The target is a DUF4065 domain-containing protein from Halobacteria.

Target sequence: MHKRLIPLTLAFVGDENPIDGRTRLQKMVFVVQQELVNSGHLNENQLYEFFAYDYGPFSKELAEDIDQMIEARLLDEEEVEYDDDGNIKYLYNLEPDGRELVEQELTAKDVEKVVEKATQIKERFNGDLSLPEVIDEVYAEYPEYAENSVY

Starting minibinder: METAAERVIRELKERLRNGEPVSVEELKRFNQEFAADGGDPSQREQLLVVMENIENRGLLKYYQ

Structure prediction before any mutation:
Amino acid sequence: MHKRLIPLTLAFVGDENPIDGRTRLQKMVFVVQQELVNSGHLNENQLYEFFAYDYGPFSKELAEDIDQMIEARLLDEEEVEYDDDGNIKYLYNLEPDGRELVEQELTAKDVEKVVEKATQIKERFNGDLSLPEVIDEVYAEYPEYAENSVY
Amino acid sequence: METAAERVIRELKERLRNGEPVSVEELKRFNQEFAADGGDPSQREQLLVVMENIENRGLLKYYQ
Repeated sequence: MHKRLIPLTLAFVGDENPIDGRTRLQKMVFVVQQELVNSGHLNENQLYEFFAYDYGPFSKELAEDIDQMIEARLLDEEEVEYDDDGNIKYLYNLEPDGRELVEQELTAKDVEKVVEKATQIKERFNGDLSLPEVIDEVYAEYPEYAENSVY
Repeated sequence: METAAERVIRELKERLRNGEPVSVEELKRFNQEFAADGGDPSQREQLLVVMENIENRGLLKYYQ
């Protein structure tokens, strides 16, 4: 399984539930990876590397892959007005080619566990929790990733 | 009277508006100033939204 399937599966799951921002996407990929490694489903060498940054775990490699997937028309980045001050929210959805790629992989045994975890995490991190609450929850479960943050 | 948290948010919004990069060292200083005043939940969300906009515009320099 290619590691880019994790962010693509997160974009895939849910009914009309675009990912609300790169910060949420970064944190969701991090948590999905951690839980699948901890359950013995994935090897650590198949994953994005995360480091403790100012707002918790961050992967530059993942950020670059997101940019590449948008350029390759697998993932769409939509701008939506956030507030009256002109701030923008960035929403991420699969393009048709990205959806087809995920659907082709869905029957693989190891992808089933990724789909299960992605569904669970997306409902919570991209639905139930505000962005500060997402970061607070990550810090509570993975305190080593708070070491470079005063947030 | 403007609090430190309000000033940090205002200064970061100005960077975003002007297309001015933020370095890792500047970000650490901004976050220290923000934390010293103890931003409320609304201010925490505003900070994160502004930083997400700065990042999406390529204005955050992780490795100057």

All structures and changes in binding described here come from computation, not from measurement.

## Design 1: Y62→R

Binder Y62, in the loop after helix 3, rests against target Y53 and F58. With arginine there, the modelled interface deteriorates, and the starting design remains the parent. R62 keeps Y53, leaves F58 and forms a salt bridge with target D54. Meanwhile, binder N31 loses its hydrogen bond to D54 and its packing against target Y55, and binder L47 leaves target Y151. The new charge pair probably does not repay these losses.

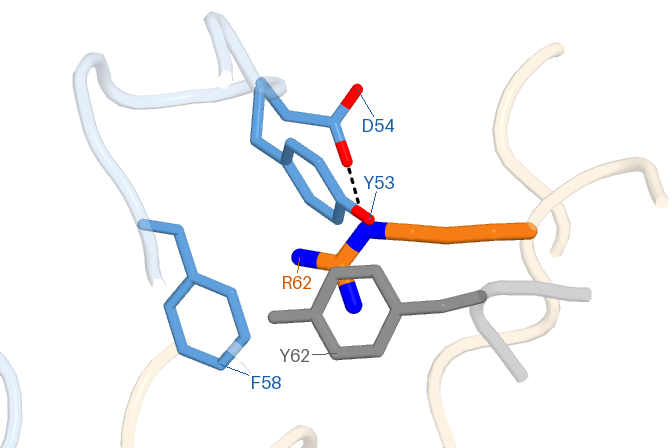
Y62→R beside target Y53, D54 and F58, with the old side chain in gray, the new one in orange and target residues in blue. Only one of the repeated predictions is pictured each time, with dashes for its possible hydrogen bonds; only those that persist from model to model count as bonds in the text.

## Design 2: P41→L

P41, early in binder helix 3, only grazes target P132. Predicted binding is essentially unchanged, and the edit is not kept. Leucine reaches target P132 and E133, but binder L27 and Y62 lose their respective contacts with target D54 and Y53. The gains and losses may cancel.

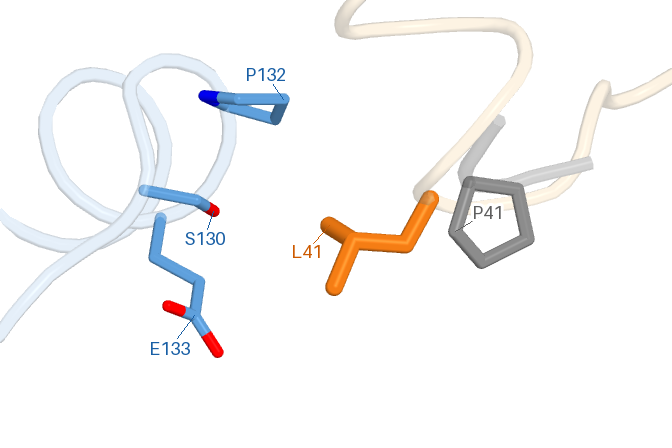
P41→L with target S130, P132 and E133.

## Design 3: R44→V

R44 in binder helix 3 lies against target P132 and Y151, hydrogen-bonds to Y151 and forms a salt bridge with D136. The design is predicted to bind far more weakly than the parent, and no reliable bound arrangement emerges. Valine has neither the reach nor the charge to pair with D136, and it is less suited to a helix, so the edit probably removes an anchor.

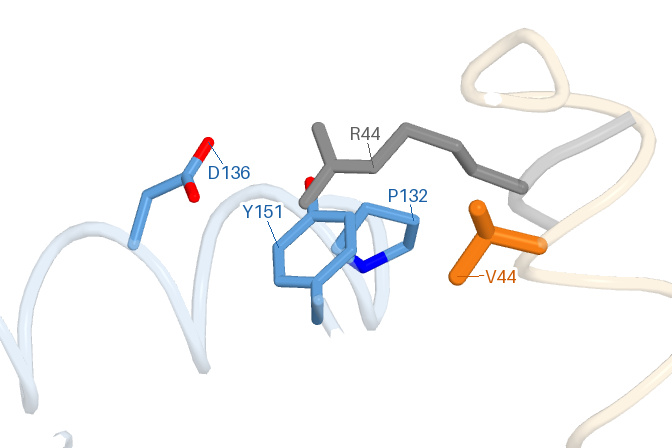
R44→V with target P132, D136 and Y151.

## Design 4: E45→R + E52→Q + Y63→F

In binder helix 3, E45 touches target P132, while E52 sits against target G21 and hydrogen-bonds to the R22 and T23 backbone and the T23 side chain. Binder Y63 skims target Y53 and K60. The modelled interface deteriorates sharply, leaving the binder's placement uncertain. Backbone NH groups suit a carboxylate, so neutralizing E52 is a plausible cause, though the other edits may contribute.

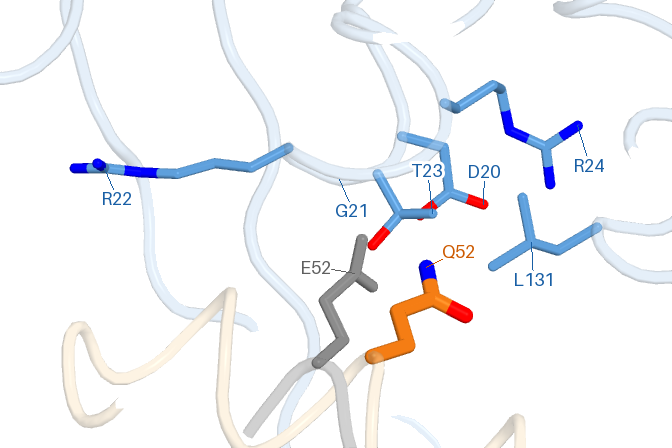
E52→Q with target residues including G21, R22 and T23.

## Design 5: G39→P + N56→F + Y62→R

Binder G39, in the loop before helix 3, has no lasting target contact. N56, in that helix, hydrogen-bonds to target E77 and Y92 and touches Y90, while binder Y62 meets target Y53 and F58. Weaker binding is predicted, so the parent stays. F56 lies against target R22, E77 and Y90 but cannot make asparagine's hydrogen bonds. R62 again pairs with target D54, and binder N31 loses the same contacts as in design 1. Either change could explain the decline.

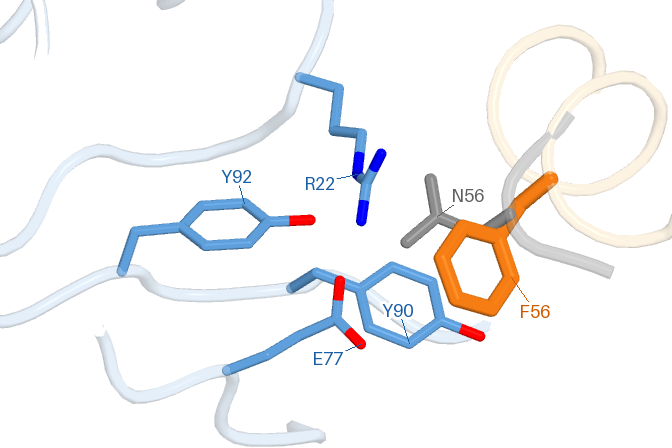
N56→F with target R22, E77, Y90 and Y92.

## Design 6: N53→V

N53 in binder helix 3 touches target I88 and hydrogen-bonds to its backbone. This single edit makes the modelled interface deteriorate severely, with no dependable docking. I88 belongs to a strand, and valine's side chain offers its backbone no polar partner. Losing that bond, perhaps along with some helix stability, is the likely cost.

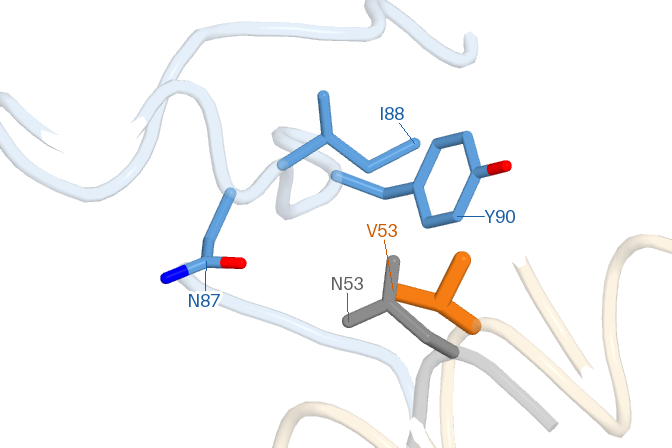
N53→V with target N87, I88 and Y90.

## Design 7: V24→E + P41→L + Y62→R

V24 in binder helix 2 makes no consistent target contact, P41 grazes target P132, and binder Y62 rests on target Y53 and F58. The modelled interface improves, and this design becomes the parent with all three edits.

L41 covers target P132 and E133, while E24 still has no steady partner. R62 only brushes target A63, without the D54 pairing or the disturbance of binder N31 seen earlier. Binder E52 gains packing against target R22 and loses a hydrogen bond to T23. Neither P41→L nor Y62→R helped alone, so the gain may come from E24 or from the combination; the contacts do not settle it.

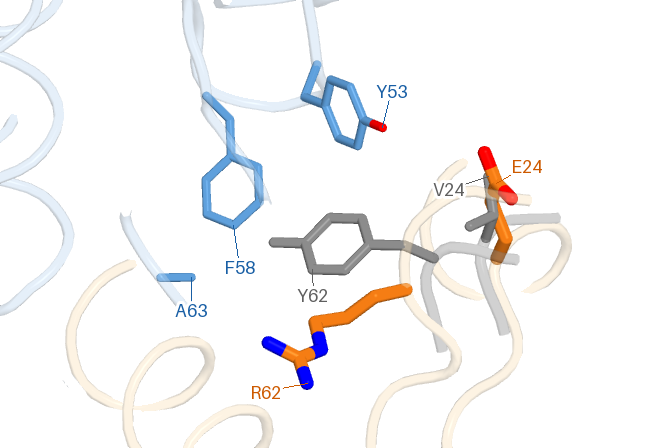
Y62→R and V24→E with target Y53, F58 and A63.

## Design 8: K13→Q + L48→F + E52→N

K13 in binder helix 1 forms salt bridges with target D83 and D85. In helix 3, L48 nestles among target Y55, L131, P132, I135 and Y151, and binder E52 engages target G21 and R22. The combination is predicted to bind much more weakly, and its bound position is unresolved. Phenylalanine may crowd the leucine's pocket, asparagine may fall short of the R22 backbone, and glutamine cannot form salt bridges. These effects cannot be separated here.

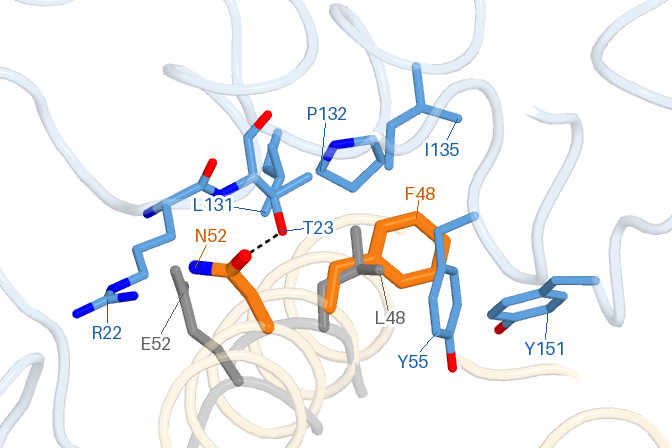
L48→F and E52→N with target R22, T23, Y55, L131, P132, I135 and Y151.

## Design 9: F34→M + R44→E + Y63→F

F34 in binder helix 2 has no stable target contact. Binder R44 holds target P132, D136 and Y151, and binder Y63 touches target Y53. The modelled interface deteriorates greatly. E44 still touches P132 and hydrogen-bonds to Y151, but the salt bridge is gone, and binder L47 and L48 both lose Y151. Neither M34 nor F63 engages the target steadily. An acid near target D136 is probably repelled, though the other edits may share the blame.

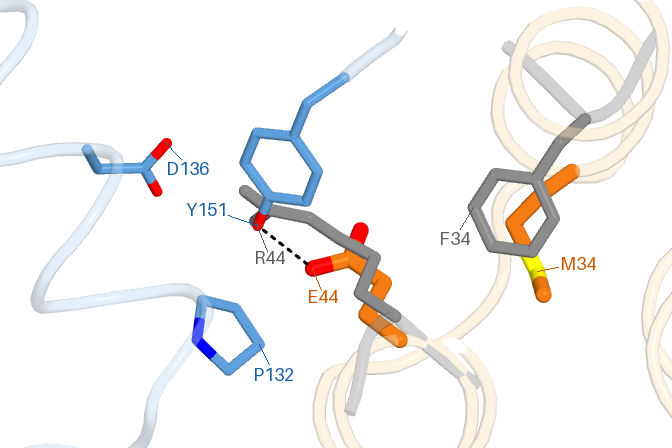
R44→E and F34→M with target P132, D136 and Y151.

## Design 10: K13→F + L27→K + M51→F

Binder K13 pairs with target D83 and D85, L27 in helix 2 touches target D54, and M51 in helix 3 leans on target Y55. The prediction is for much weaker binding. F13 trades the salt bridges for contact with target N87, and F51 hardly reaches Y55. K27 gains a salt bridge with D54, but binder R44 and L47 lose contacts with target Y151. As in design 1, a new charge pair seems unable to offset losses elsewhere.

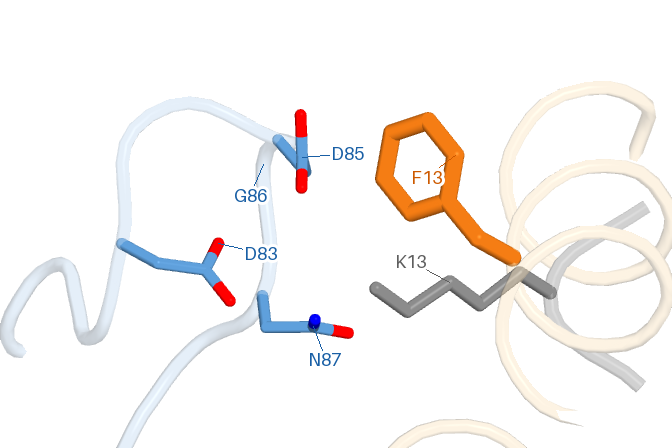
K13→F with target D83, D85, G86 and N87.

## Design 11: L27→M + L41→F + L48→A

Of these binder leucines, L27 touches target D54, L41 covers target P132 and E133, and L48 fills the pocket lined by target Y55, L131, P132, I135 and Y151. The modelled interface deteriorates drastically, and no trustworthy complex forms. Alanine would leave the hydrophobic pocket largely empty, which is the likeliest cause, although that edit is not tested alone.

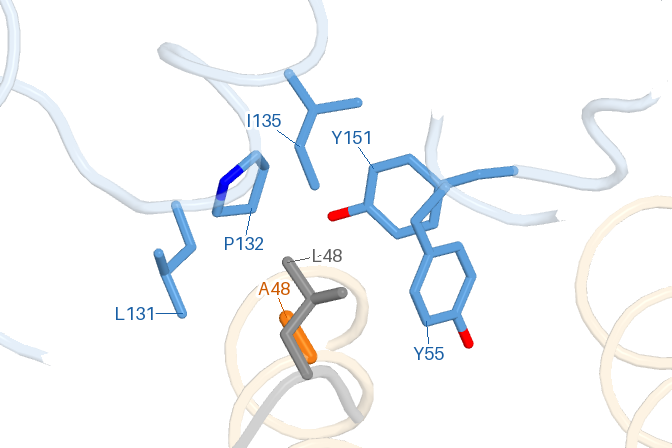
L48→A with target Y55, L131, P132, I135 and Y151.

## Design 12: G39→P

G39 lies in the loop joining binder helices 2 and 3, with no persistent target contact. The design is predicted to bind far more tightly and becomes the parent. P39 has no steady target partner either, and the only contact gained is between binder R62 and target Y53, which hardly explains so large a change. Proline restricts the backbone far more than glycine, so it may hold the helices in a favorable arrangement. In design 5, the accompanying edits or the different parent may have masked this benefit.

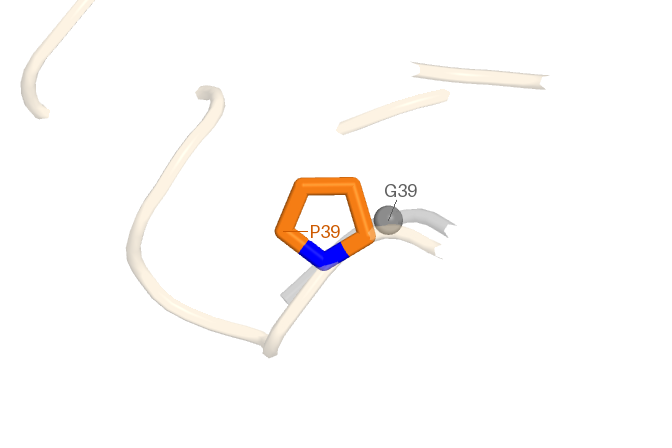
G39→P, with no target residue near enough to be drawn.

## Design 13: R44→E + E45→I + R62→F

Binder R44 engages target P132, D136 and Y151, its neighbor E45 also touches P132, and binder R62 lies against target Y53. A steep deterioration of the modelled interface follows, and the new contacts cannot be read reliably. As in design 9, reversing the charge that faces D136 is the leading suspect.

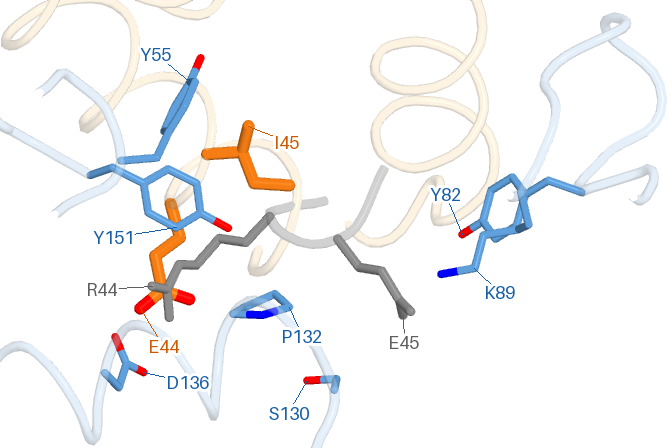
R44→E and E45→I laid onto the parent's pose, with target residues including P132, D136 and Y151.

## Design 14: Q32→S + N53→W + Y63→I

Q32 in binder helix 2 skims target V150. Binder N53 touches target N87 and I88 and bonds to the I88 backbone, while binder Y63 rests on target F58. This design is predicted to bind far more weakly. W53 keeps the asparagine's contacts, including the hydrogen bond, and adds target Y90, whereas S32 and I63 have no steady partners. The contacts explain the size of the drop poorly; tryptophan's bulk or the lost aromatic contact with F58 may matter.

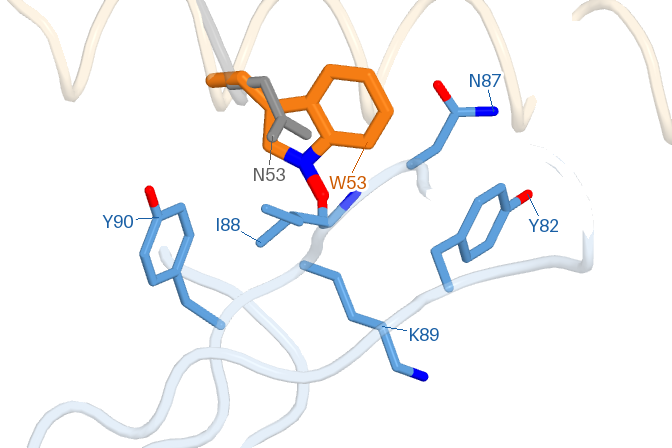
N53→W with target Y82, N87, I88, K89 and Y90.

## Design 15: L16→H

L16 in binder helix 1 makes only glancing contact with target N87. The modelled interface holds about level, and the parent is retained. Histidine likewise just brushes target G86 and N87, suggesting that neither side chain contributes much at this rim position.

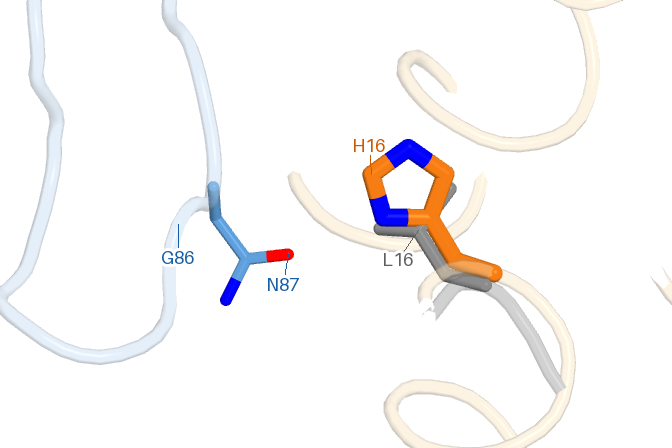
L16→H with target G86 and N87.

## Design 16: R44→M + L47→E + R57→H

All three sites are in binder helix 3: R44 engages target P132, D136 and Y151, L47 leans on the same Y151, and R57 grazes target G86, I88 and Y90. Predicted binding weakens greatly, and the binder finds no well-defined position. Methionine is long but cannot form a salt bridge, and E47 puts a charge where leucine met an aromatic ring. Both plausibly undermine the same patch.

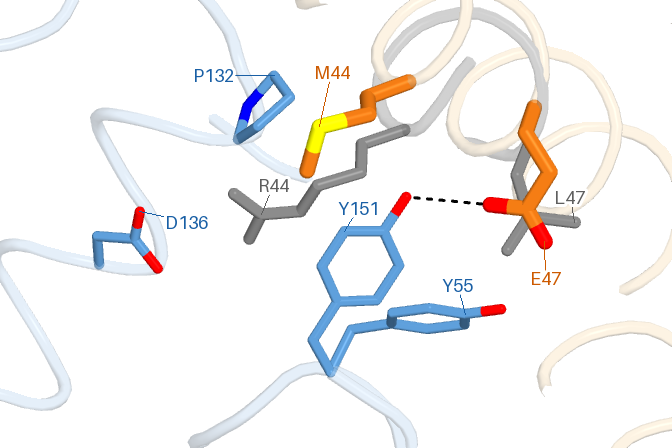
R44→M and L47→E with target Y55, P132, D136 and Y151.

## Design 17: L16→F + E52→M + N56→G

Binder L16 skims target N87. Binder E52 lies against target G21 and R22 and bonds to the R22 backbone, while binder N56 hydrogen-bonds to R22 and touches target Y90. The modelled interface deteriorates heavily. F16 reaches target I88, but M52 scarcely meets target T23 and G56 holds nothing steadily. The binder shifts, and its L27 and N31 lose packing against target D54 and Y55, respectively. Removing both polar partners of R22 probably loosens helix 3, which glycine may also destabilize.

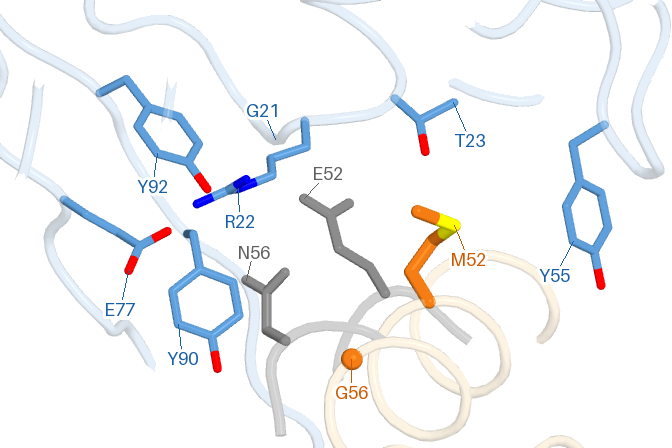
E52→M and N56→G with target residues including G21, R22, T23 and Y90.

## Final design

The best overall is design 12, which carries V24→E + G39→P + P41→L + Y62→R and is predicted to bind far more tightly than the start, with a confidently modelled interface.

Final sequence: METAAERVIRELKERLRNGEPVSEEELKRFNQEFAADGPDLSQREQLLVVMENIENRGLLKRYQ

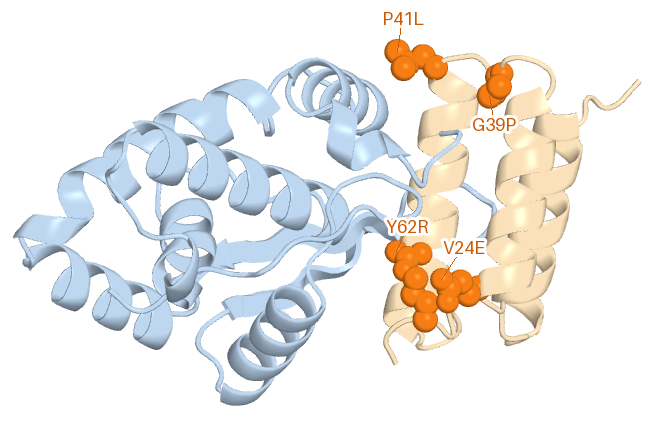
The final complex, with the target in pale blue, the binder in pale orange and side chains that differ from the start as orange spheres.

## What the target wants

The predictions favor keeping the central contacts of binder helix 3. Single edits give the clearest evidence for R44, a long cation reaching target D136 and Y151, and for N53, a compact polar residue bonding to the target I88 backbone. Combined edits suggest that the binder also needs a medium-sized hydrophobic L48 in the pocket around target L131 and I135, an acidic E52 at the target R22 backbone, and a hydrogen-bonding N56 near target Y90.

Around this core, the models appear to favor nonpolar binder residues at 47 and 51, against target Y151 and Y55, a cation at binder position 13 facing target D83 and D85, and tyrosine at binder position 63 near target F58. Away from the interface, they strongly favor proline at binder position 39, possibly because it stiffens the loop. Binder E24, L41 and R62 are supported only as a set.

The predictions argue against placing an acid opposite target D136, making binder L48 much larger or smaller, and replacing the polar side chains at binder positions 44, 52, 53 and 56 with hydrophobic ones, even when those add packing.